The binder covers a surface of phosphopantetheine adenylyltransferase where the edge of a β-sheet lies between helices, with hydrophobic side chains near the middle and charged ones around the rim.

Target sequence: MRRAVCPGSLDPIHNGHLEVIARAAGLFDEVIVAVSTNYAKKYRFSLEERLEMASETLASLRGIVIEPMGAGLLAEYCRQRGASAIVKGIRSSSDFDYEVPMATMNRQLTGVETVFLPAEARYLHLSSTMIKEVEGLGGDVSDYVPRAVLRRFHEGKETN

Starting minibinder, 67 residues: EKREHRVYINDDPEAEEIIRRVLEENGAEFDIRAERDGDHARIFVKVSNMTEEEYRRLVREILDRLR

Modelled complex:
Amino acid sequence: MRRAVCPGSLDPIHNGHLEVIARAAGLFDEVIVAVSTNYAKKYRFSLEERLEMASETLASLRGIVIEPMGAGLLAEYCRQRGASAIVKGIRSSSDFDYEVPMATMNRQLTGVETVFLPAEARYLHLSSTMIKEVEGLGGDVSDYVPRAVLRRFHEGKETN
Amino acid sequence: EKREHRVYINDDPEAEEIIRRVLEENGAEFDIRAERDGDHARIFVKVSNMTEEEYRRLVREILDRLR
């Protein structure tokens, strides 16, 4: 049994996330999508919304587990779930420079390895922060996010 | 400290019954529902009155049983 963890805020999940998670699902028997619950961070979408968007977006994949991840060490979270790998998309050299020290620390803490997947060229510019900023200013983000996310942006505008 | 836990599992439709059985064998207080679309199911599980450690062991057992 080979399990991987794909961690992130997923606020919101976007097409870059989907692409990386789908590739991880082809390499591992199970993929745990660990949705961050860091209360010090201001999220655009509620935890429930982020979980639902991820479940809907990933519906065509099997062996996908989507759950909240609380504060604490990612390496320990992985150990507790029996995951041997963390999978992350790499969009740039600065991503790599940030992620390698973290990967080294996580291996030292529990032995969990980190697998980096190079992002597809068409998604190198995506971030949840950029998507939220563009959408908040009235820009069209339909090419960057799944339908589940677009629907929730419209629902948010009704209550915002 | 006991709390509510939530997990979504996207898998084969047969997974719902396997998950339900594990929850029952463990005496869990739970709600489970599934949305089926052909060969795929989106399964939502809510577990109540369970510590993080108990939940971790429960989820680990569920995942092991699905294989």

All structures and binding changes described here are computational predictions, not observations.

The binder's first strand pairs with the sheet edge through backbone hydrogen bonds, from Y8 to target I66 and from N10 to target G63 and I64. Its third strand lies along the target between S55 and R62, and its second helix reaches target R3, E30, V65, E67, Q80 and R81. Each step makes one or more swaps in the current lead, the best design so far.

## Step 1: D11N, Y55M and D64H

Consider D11N, Y55M and D64H, which together greatly worsen predicted binding. In the starting binder's second helix, Y55 hydrogen-bonds to target E67 and D64 forms a salt bridge with target R3, while D11, on the first strand, only grazes the target. The variant cannot be placed reliably. Losing the helix's polar links is a plausible cause.

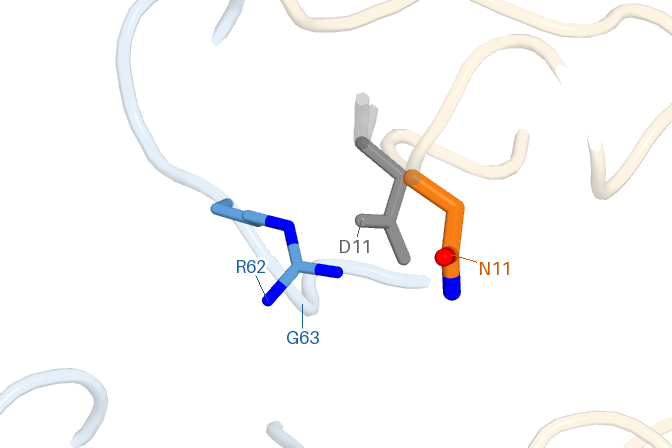
D11N beside target R62 and G63, with the old side chain gray, the new one orange and target residues blue. In every panel, a dashed line is a polar contact in that particular model; only those that persist from model to model count as bonds in the text.

## Step 2: R67F

Were the binder to take on R67F, the predicted result would be a large loss of binding. Its terminal R67 rests against target M1, and with phenylalanine there, no dependable complex emerges. An aromatic ring could reasonably suit methionine, so the old contact does not explain the loss.

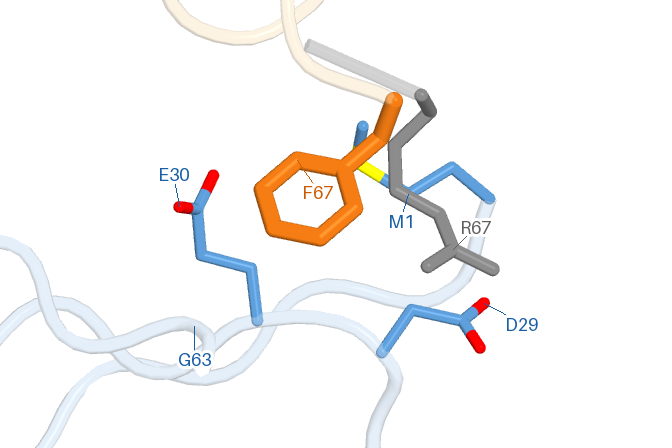
R67F near target M1, D29, E30 and G63.

## Step 3: Y55H

With Y55H, the binder is expected to bind far less avidly, and its position becomes uncertain. Histidine can form hydrogen bonds, but it is shorter than tyrosine and may fail to span the distance from the second helix to target E67.

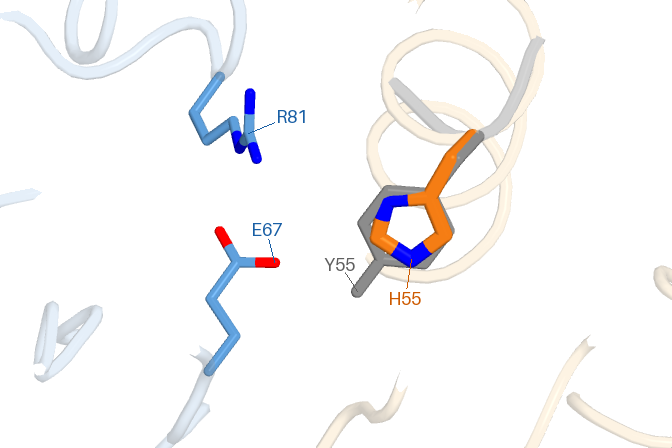
Y55H laid onto the earlier design's pose, near target E67 and R81.

## Step 4: D11Q, L63Y and R67Y

Consider D11Q, L63Y and R67Y, which sharply weaken computed binding. Binder L63 nestles against target R3, E30 and V65, while binder D11 and R67 lie at the margins. A bulky tyrosine may not fit the leucine's niche, though without a trustworthy structure the swaps cannot be told apart.

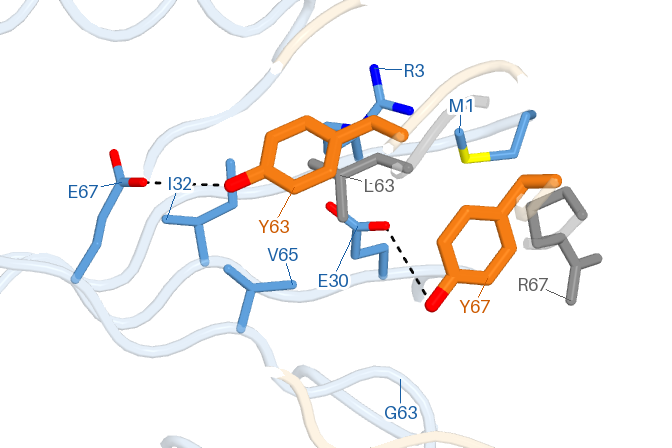
L63Y and R67Y near target M1, R3, E30 and V65.

## Step 5: R42H

Were the third strand to take on R42H, modelled binding would fall steeply. Histidine keeps the hydrogen bond to target S55 and presses against that residue, but gives up arginine's contacts with target E56 and A59. Binder N10 also loses its hydrogen bonds to S55, and binder Y8 its contact with target E52. A new backbone hydrogen bond from binder D39 to target R62 apparently cannot compensate.

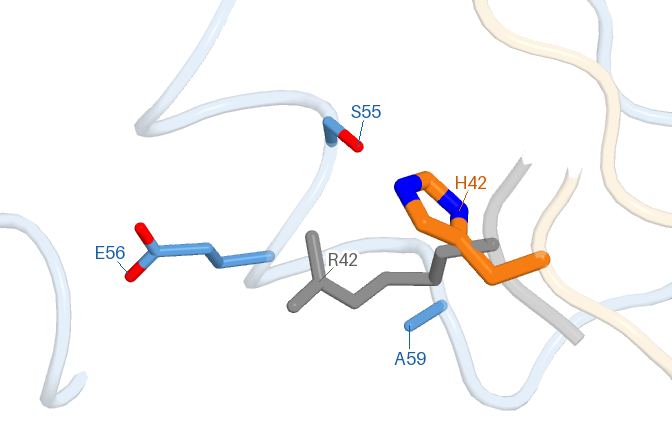
R42H beside target S55, E56 and A59.

## Step 6: R6M, Y8E and R42P

With R6M, Y8E and R42P, predicted binding is much weaker and no clear docking remains. Methionine cannot keep binder R6's salt bridge to target E48. Glutamate puts a negative charge near acidic residues, where binder Y8 lies against target L51, E52, S55 and I66. Proline may distort the third strand. Any of these could be responsible.

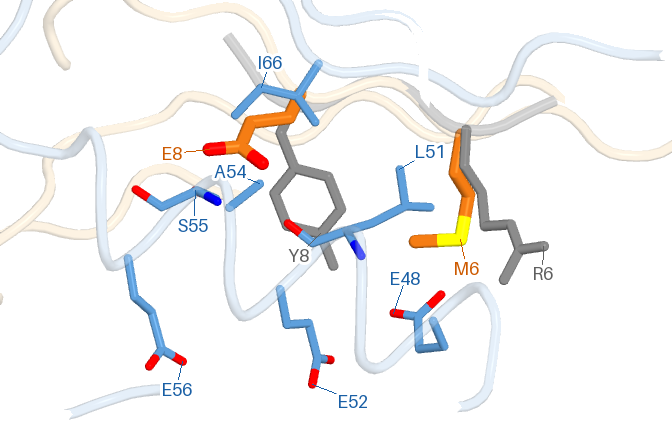
Y8E and R6M laid onto the earlier design's pose, near target E48, L51, E52 and I66.

## Step 7: R6P, R56E and R67K

Consider R6P, R56E and R67K, which are predicted to worsen binding severely. The original arginines meet target E48, Q80 and M1, respectively, and their replacements' contacts are unresolved. Proline is a likely contributor, since it removes a salt bridge and fits poorly in a strand. The starting design is still the current lead.

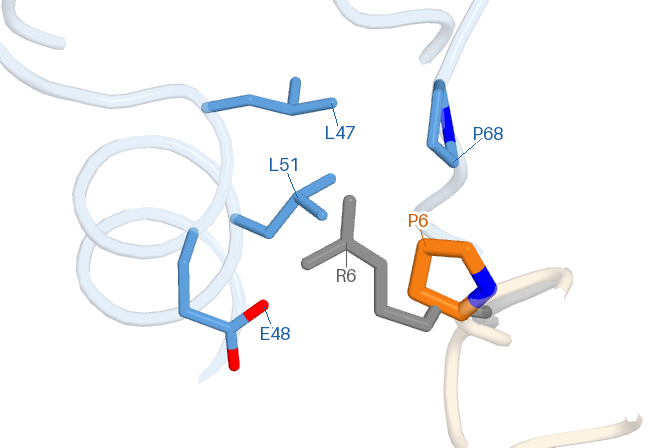
R6P laid onto the earlier design's pose, near target L47, E48, L51 and P68.

## Step 8: N10L

Were the binder to take on N10L, the result would be an improvement in predicted binding. Asparagine hydrogen-bonds to target S55 and to the backbone of S55 and L58. Leucine trades those bonds for packing against target L58, I64 and I66, and the strand pairing survives. Burying this hydrophobic patch seems to be worth more than polar bonds that must compete with water.

Elsewhere, binder D39 gains a backbone hydrogen bond to target R62, and binder R42 shifts its packing from target A59 to S55. This variant becomes the current lead.

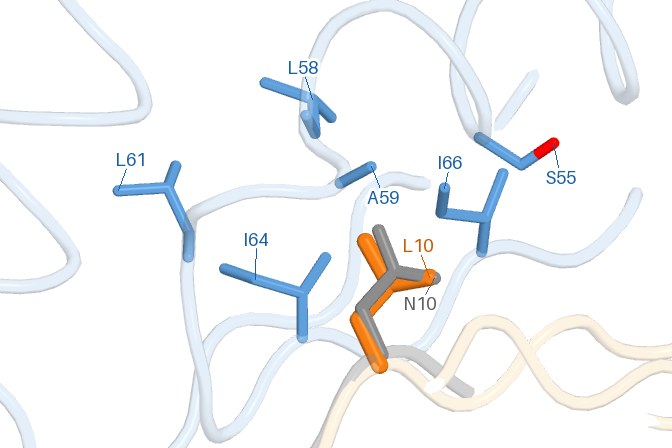
N10L among target S55, L58, I64 and I66.

## Step 9: Y8R and R67L

With Y8R and R67L, the binder is expected to hold the target far less avidly, in no well-defined orientation. Flexible, charged arginine probably substitutes poorly for a ring lying against target L51 and I66. The terminal swap, beside target M1, may also contribute.

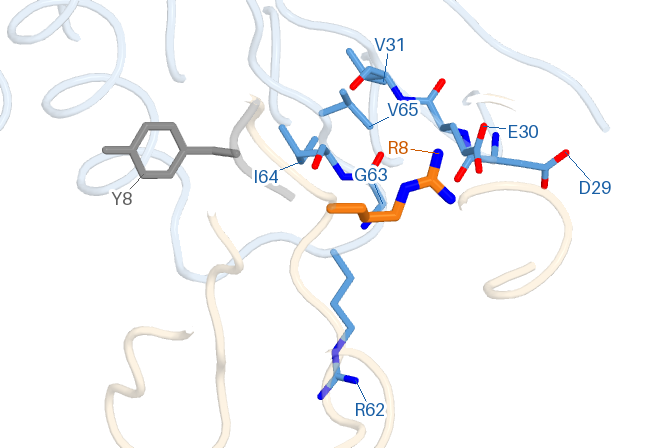
Y8R laid onto the earlier design's pose, with target E30, R62, I64 and V65.

## Step 10: L63K

Consider L63K, which greatly reduces computed binding and leaves the docking in doubt. Leucine lies against target R3, E30 and V65. Lysine could in principle pair with E30, but it brings positive charge toward R3 and offers V65 no branched hydrophobic surface, which may be the greater cost.

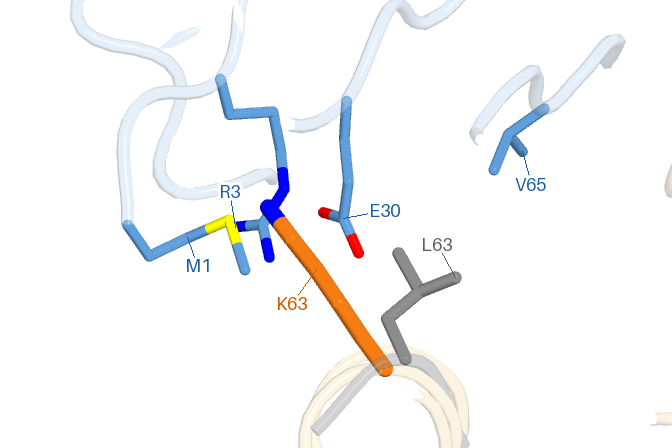
L63K laid onto the earlier design's pose, near target M1, R3, E30 and V65.

## Step 11: R42K, R56M and D64E

Were the binder to adopt R42K, R56M and D64E, a large loss of binding would be expected. In the current lead, R42 hydrogen-bonds to target S55 and lies against E56, R56 touches target Q80, and D64 only brushes target R3. The variant has no reliable placement. Keeping the charges at binder positions 42 and 64 is evidently not enough in this combination.

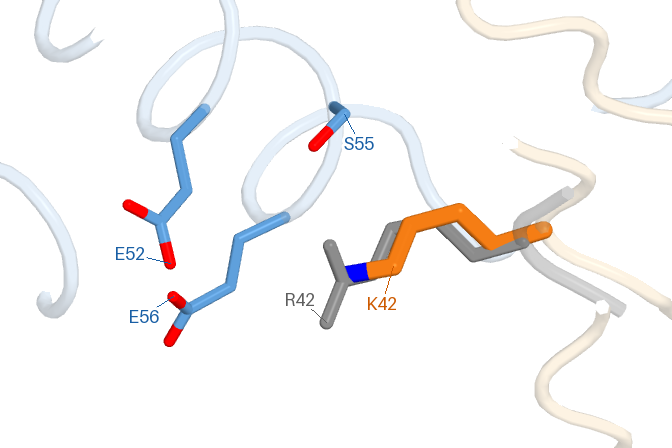
R42K beside target E52, S55 and E56.

## Step 12: D11H and R60N

With D11H and R60N, the binder is predicted to bind more avidly. R60, on the second helix, leans on target R81 and sits near the positive charge of target R3. Neutral asparagine only skims this area, and binder position 11 makes little contact before or after. Relief of repulsion is a reasonable explanation, although neither swap is tested alone. Both enter the current lead.

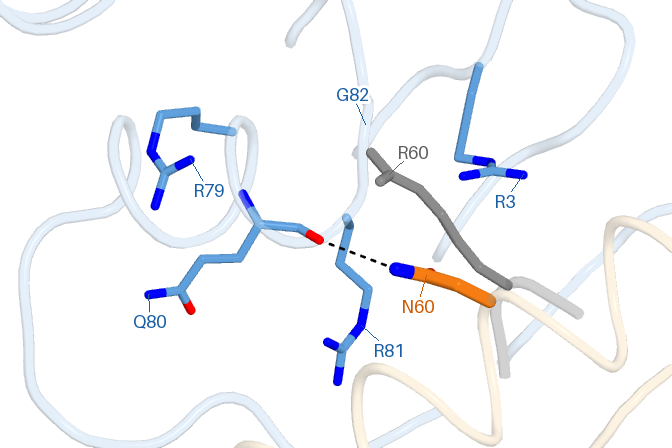
R60N near target R3, Q80 and R81.

## Step 13: H11D, R56A and L63Q

Consider H11D, R56A and L63Q, which make modelled binding far worse, with no convincing complex. The first restores the original aspartate, the second trims a side chain that touches target Q80, and the third puts a polar amide where leucine meets target E30 and V65. Any benefit from removing R56's charge near target R81 appears to be outweighed.

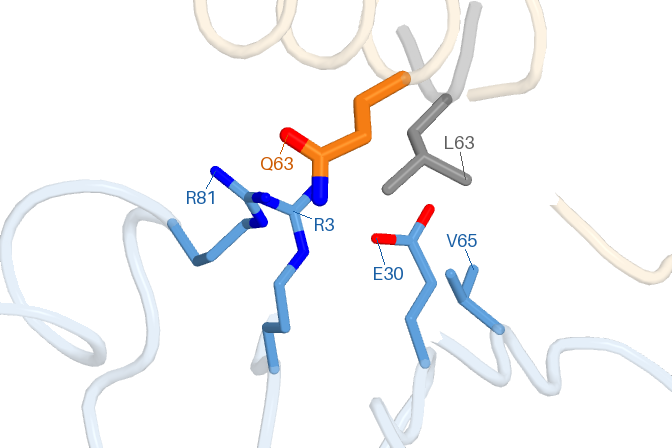
L63Q laid onto the earlier design's pose, near target R3, E30, V65 and R81.

## Step 14: I9T and D64N

Were the binder to take on I9T and D64N, predicted binding would drop sharply and its placement become unclear. Binder I9 hardly reaches target I64, and D64 now has no persistent partner, so the contacts do not explain this. Isoleucine may instead help hold the pairing strand within the binder's own fold.

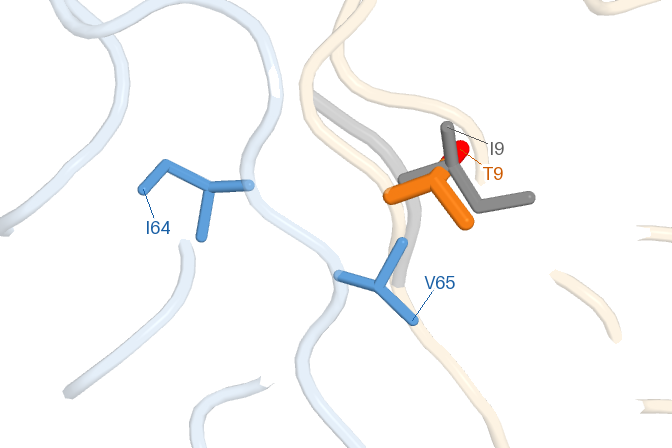
I9T beside target I64 and V65.

## Step 15: R56Q and N60T

With R56Q and N60T, the binder is expected to bind less avidly. Glutamine removes a positive charge near target R81 and hydrogen-bonds to target Q80, while threonine bonds to the Q80 backbone, where asparagine had only glancing contact. These favorable-looking changes leave the loss unexplained, and neither swap is kept.

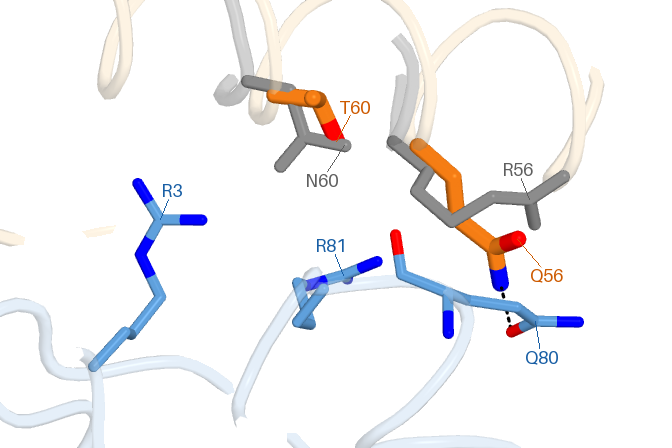
R56Q and N60T near target R3, Q80 and R81.

## Step 16: D12G, F30Y and D37S

Consider D12G, F30Y and D37S, which together improve predicted binding. Glycine gives up the binder loop's salt bridge to target R62, and the other two swaps, on the second strand, make no lasting target contact. The contacts offer no reason for the gain, which may come from an easier turn or a better-settled fold. All three swaps are kept.

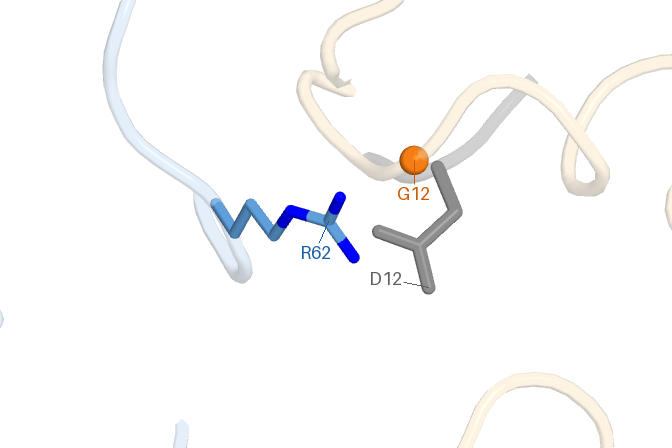
D12G beside target R62.

## The resulting design

The best design carries N10L, D11H, D12G, F30Y, D37S and R60N. Its predicted binding is far better than that of the starting design, and its interface is modelled with confidence.

Final sequence: EKREHRVYILHGPEAEEIIRRVLEENGAEYDIRAERSGDHARIFVKVSNMTEEEYRRLVNEILDRLR

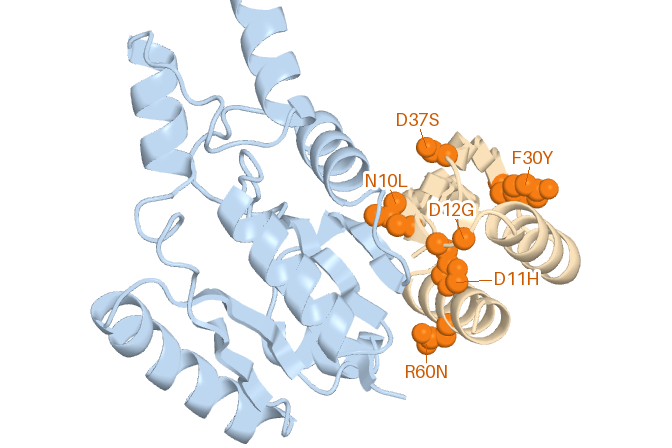
The whole final complex, with the target pale blue, the binder pale orange and side chains that differ from the start as orange spheres.

The predictions favor a binder strand paired with target G63, I64 and I66, carrying tyrosine at position 8 and leucine at 10 to cover the hydrophobic patch of target L51, L58, I64 and I66. A leucine at binder position 63 suits target V65. Around this core, they favor keeping binder R6 for target E48, R42 for target S55 and E56, E52 for target R81, Y55 for target E67, and R67 for target M1 and E30.

On the weaker evidence of combined swaps, they favor a neutral asparagine at binder position 60, which ends up hydrogen-bonded to target R3, and keeping isoleucine at 9. The clearest things to avoid are histidine at 42 or 55, lysine at 63 and phenylalanine at 67. Strand prolines and a charge at position 8 are also suspect, and added hydrogen bonds alone are no assurance of better predicted binding.